Student: The target is a ferredoxin from Actinomycetes: MPEQTQSGTTVLHLNESRCEGYGFCEERAAELVRLDDEGNLHMLVDHVTPEQLDMAQKAVRSCPVAALRLESAGA

The starting antibody Fv, numbered sequentially along each chain, is: VH: EVQLVESGGGLVQPGGSLRLSCAASGYTFSDYGIHWVRQAPGKGLEWIGGIFRITGIEIFSPKFKGRFTISADTSKNTAYLQMNSLRAEDTAVYYCARGNKGPKLDYWGQGTLVTVSS VL: DIQMTQSPSSLSASVGDRVTITCRASSSRYSNLYHWYQQKPGKAPKLLIYSASNLQSGVPSRFSGSRSGTDFTLTISSLQPEDFATYYCQQGYLTFTFGQGTKVEIK

The predicted pose of the binder on its target:
Amino acid sequence: MPEQTQSGTTVLHLNESRCEGYGFCEERAAELVRLDDEGNLHMLVDHVTPEQLDMAQKAVRSCPVAALRLESAGA
Amino acid sequence: EVQLVESGGGLVQPGGSLRLSCAASGYTFSDYGIHWVRQAPGKGLEWIGGIFRITGIEIFSPKFKGRFTISADTSKNTAYLQMNSLRAEDTAVYYCARGNKGPKLDYWGQGTLVTVSS
Amino acid sequence: DIQMTQSPSSLSASVGDRVTITCRASSSRYSNLYHWYQQKPGKAPKLLIYSASNLQSGVPSRFSGSRSGTDFTLTISSLQPEDFATYYCQQGYLTFTFGQGTKVEIK
């Protein structure tokens, strides 16, 4: 089943309890997330634009503790 | 109590291969990463890489990518370091350590000595 | 990659002395995700201080850590016989990097 590639709203969800401060998500998607001085990852945006989708997918795949997830808005 | 025990070290000739084991106990193995760190005689600590249990993702220092691989068997609570094409400079004590947020290494094994010599 | 430059590389001190070890990060990163380890001869490293200033459970209160900019400091307020060891700083942004170590010896 293909990933949602555009149309509607795509949301990047952060499971804060899994974030361990490695920085891979920030490196891959600096426009979408920021790592603070305490090692907590924060969202910079409310949703992911179609132009940002590839970056967001990379961030999800590179997070070694599975702290990020993409989904369609409406749920 | 959290324990990590390395095994599989020994004498190996240059060009050879060796697999190290890290047996973990006293905690939920799938909740934490396992990292490998080595220390050559009289030298400092050098991170090799790690494996994350939830995702199975391996992360390596660029120096070691290609010759070394890391794996884990959750049913045995054991992580592995496979070392190939070994050279004299790979002579070191090899530690496994539990990864925790920070990222930091909060528990370490006692190490296993690998000697690469003719 | 963040490089960690540790100083001094070795020092000699007496029981009761105040000892200070410094680790400098090469990056402009503004995180406190730096840790200190103690290693005694023939033993594995042990985590002492995490996130610049927090003592790991079971670590004596004579150990403390602080940060000023990219400089991270480990202090032993009154050196004890069991504190003669090598100390390493470490960071883990993207890759793990250790300082080269500071050996603390008996004078």

All structures and outcomes here are computed predictions, with no assay behind them.

The first candidate has leucine in place of H:Ile57, a heavy-chain residue resting on target Pro64, and valine in place of L:Leu94, a light-chain residue touching target Tyr22, Gly23, Phe24 and Glu27. Which is predicted to bind more tightly, this or the start?

Tutor: Neither; they look equivalent, so the start remains the working design. H:Leu57 still meets Pro64. L:Val94 packs only against Phe24 but keeps a backbone hydrogen bond to Tyr22, which may matter more than side-chain reach.

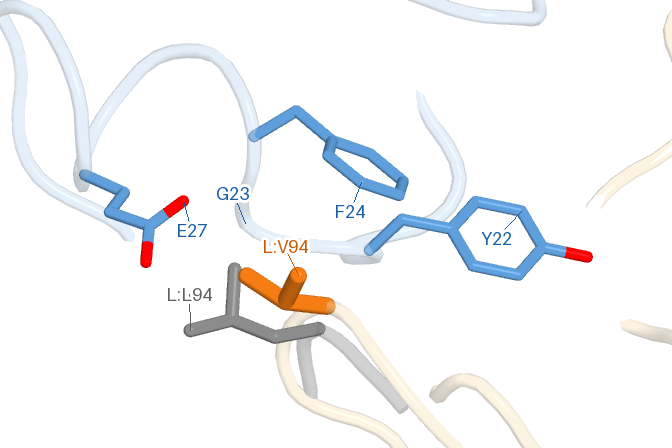
Valine in place of L:Leu94 near target Tyr22, Phe24 and Glu27, with the old side chain gray, the new orange and the target blue. Each close-up shows one of several predicted models, with close polar atoms joined by dashes; the text goes by what most predictions agree on, which may be fewer bonds.

Student: L:Leu33 touches target Leu35 and Gly39, while L:Tyr93 touches Gly23 and Leu35 and hydrogen-bonds to Glu26. With asparagine in place of L:Leu33 and methionine in place of L:Tyr93, would binding suffer?

Tutor: No, it is predicted to hold steady. The complex is modelled too uncertainly to say why, and neither substitution is kept.

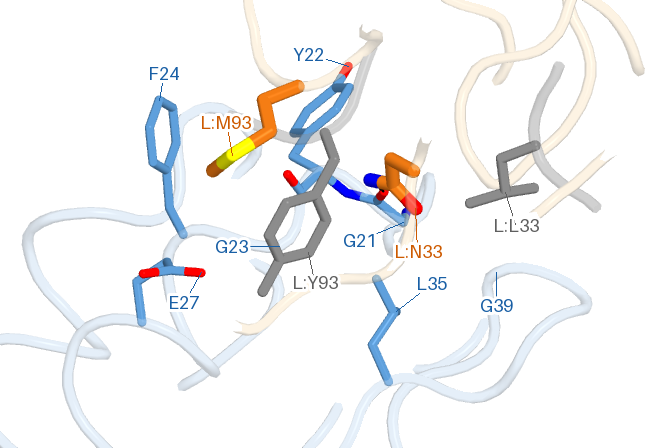
Methionine in place of L:Tyr93 and asparagine in place of L:Leu33, with target Gly23, Leu35 and Gly39.

Student: H:Asn100 has no stable contact, and L:Arg29 forms a salt bridge with target Glu26. Is aspartate in place of H:Asn100, with asparagine in place of L:Arg29, beneficial?

Tutor: No, the pair is predicted to be inconsequential and is dropped. Neither new residue engages the target, so the salt bridge seems dispensable, though contacts also shift elsewhere.

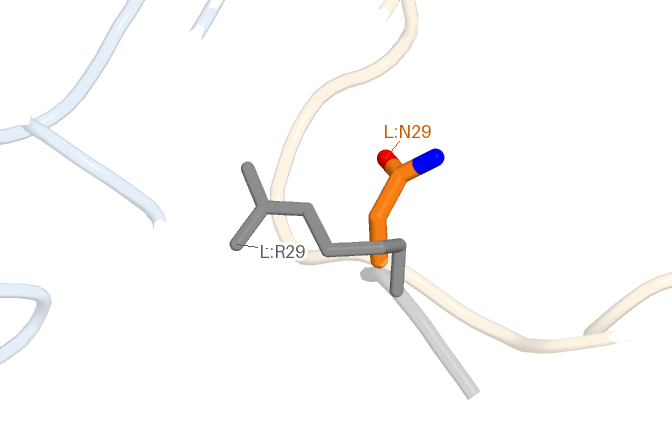
Asparagine in place of L:Arg29, with the old binder laid onto the new pose and no target residue close enough to draw.

Student: How does tryptophan in place of H:Phe52, which lies against target Tyr22, Pro64 and Val65, affect affinity?

Tutor: There is no discernible effect on predicted affinity, and phenylalanine stays. The larger ring retains only Pro64; a new contact between L:Tyr30 and target Leu35 may compensate.

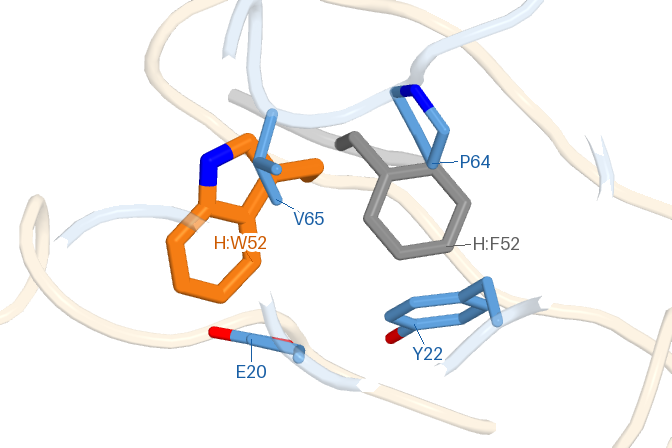
Tryptophan in place of H:Phe52, with target Tyr22, Pro64 and Val65.

Student: Take methionine in place of H:Ile54, which grazes target Arg18, Val65 and Ala66, and phenylalanine in place of L:Tyr93, the partner of target Glu26. Does this or the working design bind more tightly?

Tutor: They are predicted to be alike, so nothing changes. H:Met54 only brushes target Ser17 and Glu20. L:Phe93 keeps Gly23 but lacks the hydroxyl for Glu26, suggesting that bond is not essential.

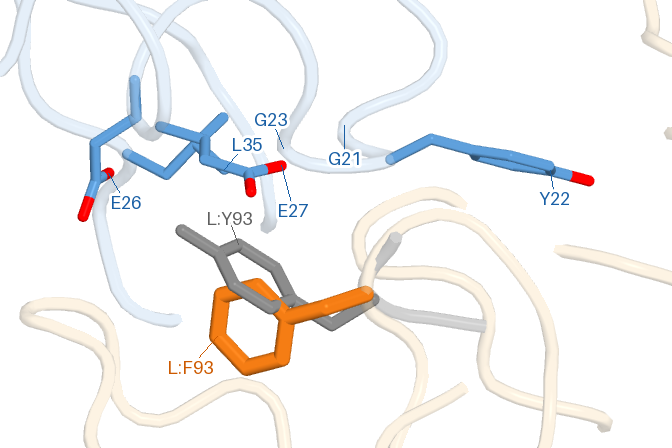
Phenylalanine in place of L:Tyr93, with target Gly23, Glu26 and Leu35.

Student: H:Thr55 touches target Pro64 through Ala66 and bonds to the Pro64 backbone; H:Pro103 rests on Gly21 and Tyr22. Would binding suffer with serine in place of H:Thr55 and glycine in place of both H:Pro103 and the unengaged H:Asn100?

Tutor: Yes, predicted binding suffers, and the candidate is set aside. No reliable placement emerges. Two glycines might loosen the third heavy-chain loop, but no single substitution can be blamed.

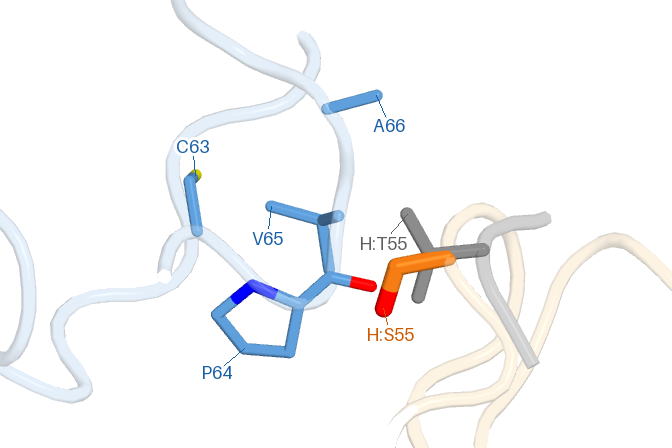
Serine in place of H:Thr55, laid onto the earlier design's pose, with target Pro64, Val65 and Ala66.

Student: Is there a benefit from tryptophan in place of L:Tyr30, which skims target Asp37, plus phenylalanine in place of L:Tyr93, which meets Gly23, Glu26 and Leu35?

Tutor: No, computed binding is about the same, and neither is retained. L:Trp30 lies against target Arg34, and L:Phe93 against Gly23 and Glu27. Lost heavy-chain contacts with Pro64 may offset any gain.

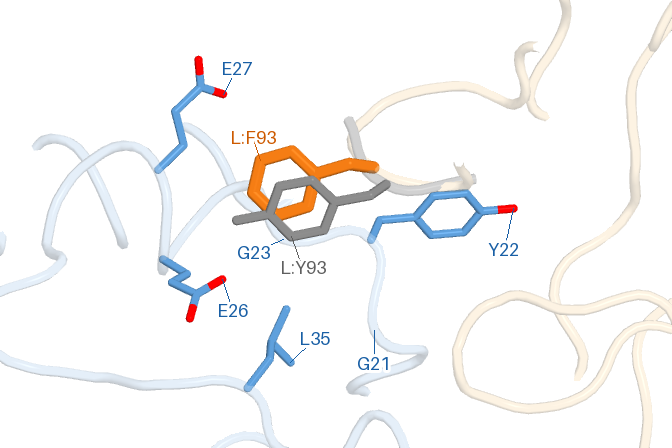
Phenylalanine in place of L:Tyr93, with target Gly23, Glu26 and Glu27.

Student: What happens to affinity with aspartate in place of L:Leu33 and histidine in place of L:Tyr93, both neighbors of target Leu35?

Tutor: Predicted affinity decreases, so the working design stands. The geometry is uncertain. Since asparagine and methionine are tolerated here, the new negative charge may be unwelcome near target Asp37 and Glu38, though histidine could also be responsible.

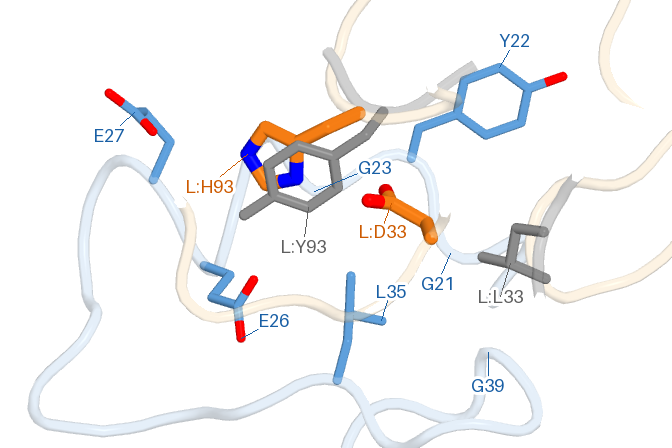
Histidine in place of L:Tyr93 and aspartate in place of L:Leu33, with target Glu26, Leu35 and Gly39.

Student: Next come alanine in place of H:Asn100 and proline in place of H:Lys104, where neither original holds a lasting contact. Which binds more tightly, candidate or working design?

Tutor: Neither, by prediction, and the pair is left behind. H:Ala100 grazes target Glu20, H:Pro104 stays clear, and H:Gly102 loses its backbone bond to Glu20. The contacts don't explain why this costs so little.

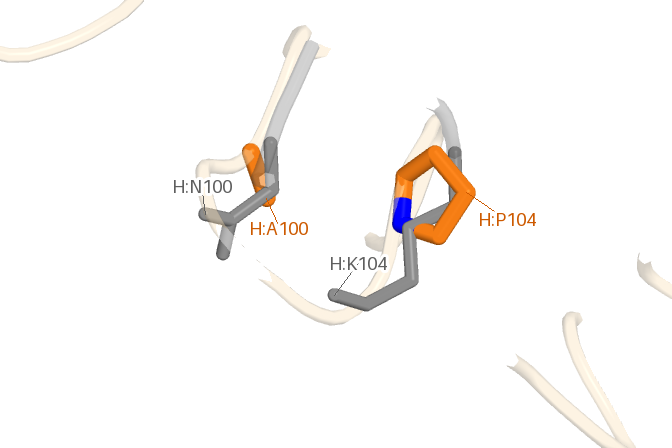
Alanine in place of H:Asn100 and proline in place of H:Lys104, with the old binder laid onto the new pose and no target residue within drawing range.

Student: Would binding suffer with only leucine in place of H:Ile57, beside target Pro64?

Tutor: No, it is expected to hold, and isoleucine remains. Leucine hardly reaches Pro64, so the exact fit here probably matters little.

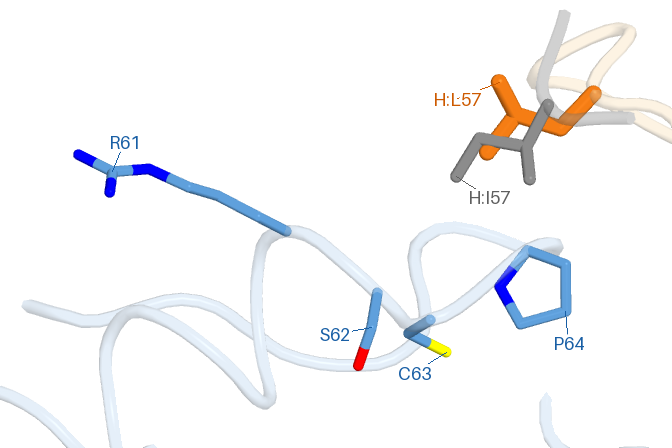
Leucine in place of H:Ile57, with target Ser62 and Pro64.

Student: L:Asn32 just reaches target Asp37, and L:Leu33 sits on Leu35 and Gly39. Can tyrosine in place of L:Asn32, with isoleucine in place of L:Leu33, be regarded as beneficial?

Tutor: Yes, it is predicted to be beneficial and becomes the working design. L:Tyr32 covers target Gly21 and Asp37 through Gly39, hydrogen-bonding to the backbones of Gly21 and Asp37. L:Tyr30 settles onto Leu35 through Asp37, while L:Ile33 disengages. Glycines leave backbone accessible to a flat ring with a hydroxyl, which plausibly helps, but the two substitutions are not separated.

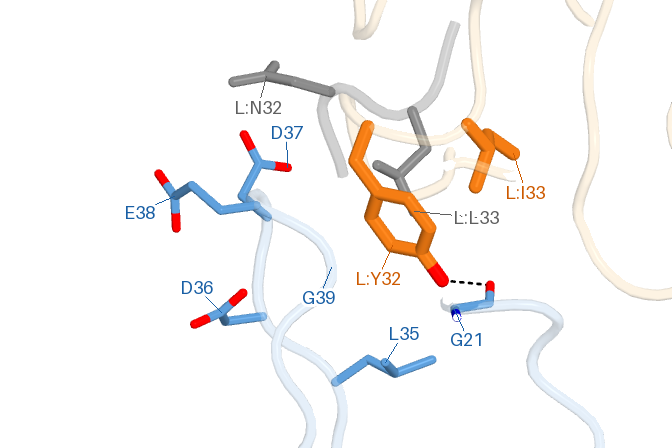
Tyrosine in place of L:Asn32 and isoleucine in place of L:Leu33, with target Gly21 and Leu35 through Gly39.

Student: How does proline in place of H:Ile54, still in faint contact with target Arg18, Val65 and Ala66, affect affinity?

Tutor: Modelled affinity increases, and proline is carried forward. It nestles against Val65 and Ala66, although H:His35 loses its hydrogen bond to target Tyr22. The compact ring may suit this small nonpolar patch or steady the binder's loop.

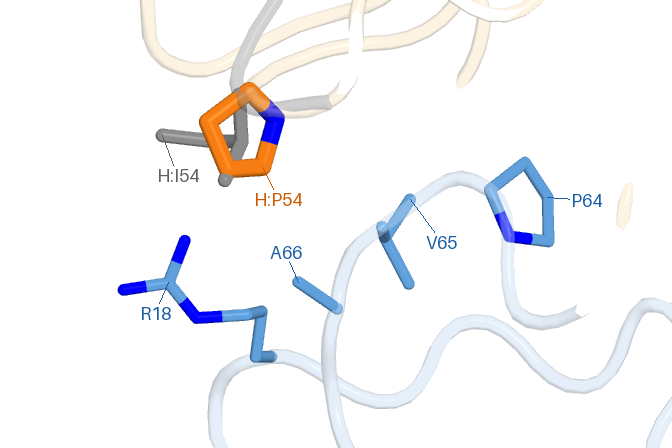
Proline in place of H:Ile54, with target Arg18, Val65 and Ala66.

Student: H:Lys101 touches target Glu20, L:Gly92 grazes Tyr22, and L:Leu94 meets Tyr22 through Phe24 and Glu27. With histidine in place of H:Lys101, leucine in place of L:Gly92 and phenylalanine in place of L:Leu94, which design binds more tightly?

Tutor: The working design does, by a wide predicted margin, and it stays. The candidate cannot be placed reliably. Added bulk around Tyr22 may crowd the interface, and losing lysine beside Glu20 may also hurt.

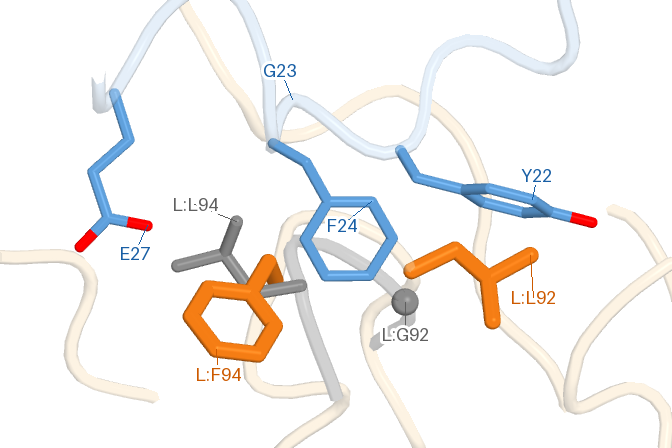
Phenylalanine in place of L:Leu94 and leucine in place of L:Gly92, with target Tyr22, Phe24 and Glu27.

Student: H:Arg53 brushes target Pro64 and Val65, H:Asn100 brushes Glu20, and L:Tyr34 has no persistent contact. Would binding suffer with leucine in place of H:Arg53, alanine in place of H:Asn100 and valine in place of L:Tyr34?

Tutor: Yes, predicted binding suffers greatly, and none is kept. H:Leu53 and L:Val34 are unengaged, H:Ala100 skims Glu20, and L:Tyr30 loses its hold on target Glu26. Direct contacts explain little; perhaps the original residues support the binder's loops.

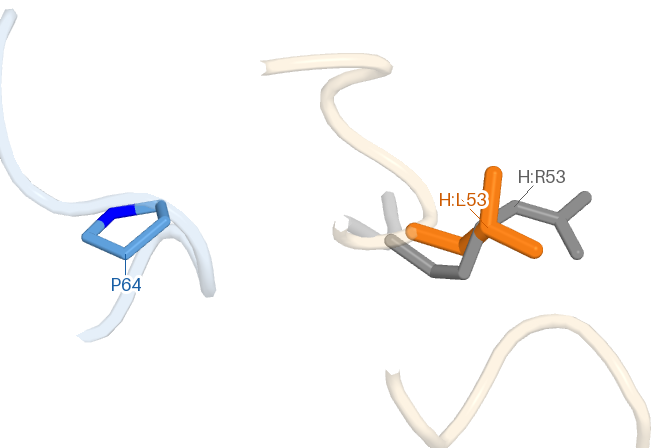
Leucine in place of H:Arg53, with target Pro64.

Student: H:Pro54 rests on target Val65 and Ala66, L:Ser31 bonds to Asp37, and L:Tyr93 to Glu26. Are glutamine in place of H:Pro54, aspartate in place of L:Ser31 and tryptophan in place of L:Tyr93 beneficial?

Tutor: No, together they are predicted to be highly detrimental and are discarded. L:Trp93 finds a bond to target Glu27, but H:Gln54 leaves the nonpolar patch. L:Asp31 loses the hydrogen bonds to Asp37, and the salt bridge from L:Arg67 to Asp37 breaks. Repulsion between the aspartates plausibly contributes.

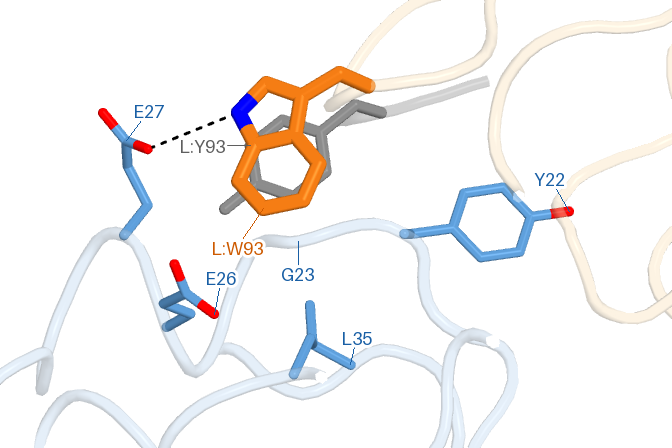
Tryptophan in place of L:Tyr93, with target Glu26, Glu27 and Leu35.

Student: H:Phe52, H:Thr55 and H:Ile59 all touch target Pro64, along with Tyr22, Ala66 and Phe24 respectively. How does affinity respond to isoleucine in place of H:Phe52, serine in place of H:Thr55 and valine in place of H:Ile59?

Tutor: Computed affinity falls sharply, so the originals remain. H:Ile52 meets Tyr22, Phe24 and Pro64, and H:Ser55 still bonds to Pro64 but loses Ala66, while H:Val59 keeps only Phe24. Much survives, so the size of the drop is hard to explain; smaller side chains may fill the space less well.

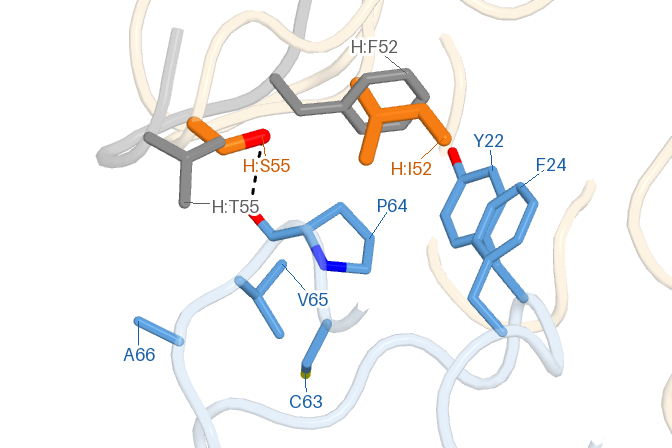
Serine in place of H:Thr55 and isoleucine in place of H:Phe52, with target Tyr22, Phe24 and Pro64.

Student: Consider tryptophan in place of H:Phe52, which contacts target Tyr22 and Pro64, and methionine in place of L:Gly92, which skims Tyr22. Is this or the working design the tighter binder?

Tutor: The working design is predicted to be far tighter and is retained. Both new residues press on Tyr22, tryptophan also hydrogen-bonding to it, while L:Tyr30 loses packing with target Glu26 and Asp37. Tryptophan alone is neutral in the starting design, so suspicion falls on methionine or their combined bulk.

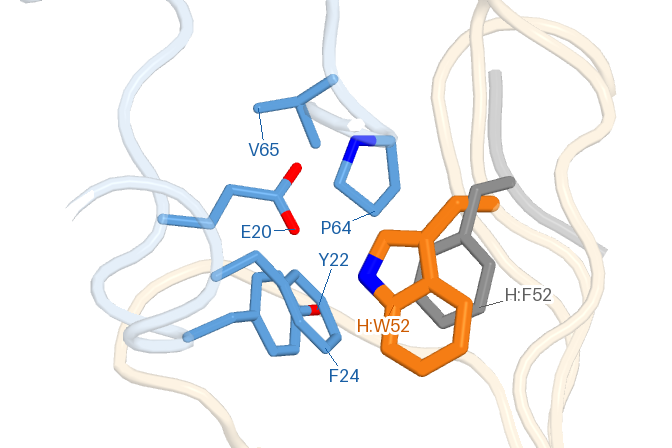
Tryptophan in place of H:Phe52, with target Tyr22, Phe24 and Pro64.

Student: H:Pro54 lies on target Val65 and Ala66, while H:Asn100 and L:Gly92 graze Glu20 and Tyr22 respectively. Would binding suffer with isoleucine in place of H:Pro54, alanine in place of H:Asn100 and serine in place of L:Gly92?

Tutor: No, predicted binding actually improves, and all three are adopted. H:Ile54 touches Val65, while H:Ala100 and L:Ser92 remain marginal contacts. H:His35 regains its bond to Tyr22, so the fit around that ring may be better. No substitution can take sole credit, especially since proline beats isoleucine when changed alone.

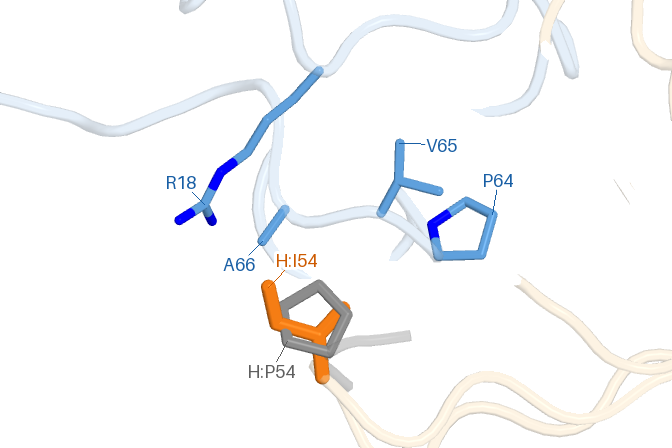
Isoleucine in place of H:Pro54, with target Pro64, Val65 and Ala66.

Student: Which design is best overall?

Tutor: That last candidate, predicted to bind far better than the start. Its net changes are H:Ala100, L:Tyr32, L:Ile33 and L:Ser92: VH: EVQLVESGGGLVQPGGSLRLSCAASGYTFSDYGIHWVRQAPGKGLEWIGGIFRITGIEIFSPKFKGRFTISADTSKNTAYLQMNSLRAEDTAVYYCARGAKGPKLDYWGQGTLVTVSS VL: DIQMTQSPSSLSASVGDRVTITCRASSSRYSYIYHWYQQKPGKAPKLLIYSASNLQSGVPSRFSGSRSGTDFTLTISSLQPEDFATYYCQQSYLTFTFGQGTKVEIK

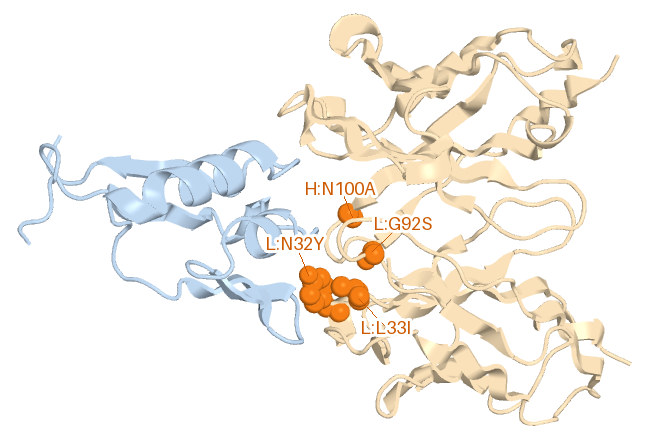
The whole final complex, with the target pale blue, the binder pale orange and side chains that differ from the start as orange spheres.

Student: What does this target want from a binder?

Tutor: The predictions favor enclosing target Tyr22 with H:His35, H:Phe52, H:Pro103 and L:Phe96, alongside backbone bonds from L:Leu94 to Tyr22 and H:Gly102 to Glu20. The nonpolar surface of target Phe24 and Pro64 through Ala66 suits an aromatic H:Phe52, aliphatic H:Ile57 and H:Ile59, either H:Ile54 or proline there, and H:Thr55, which both packs and hydrogen-bonds. The target's acidic stretch around Asp37 favors the rings of L:Tyr30 and L:Tyr32, a small hydrogen-bond donor at L:Ser31 and the positive charge of L:Arg67.

The warnings come from combined substitutions and are therefore tentative. The predictions disfavor aspartate in the first light-chain loop, bulky residues where L:Ser92 sits, extra glycines in the third heavy-chain loop, replacing H:Arg53 and L:Tyr34 together, and shrinking several side chains around target Pro64 at once.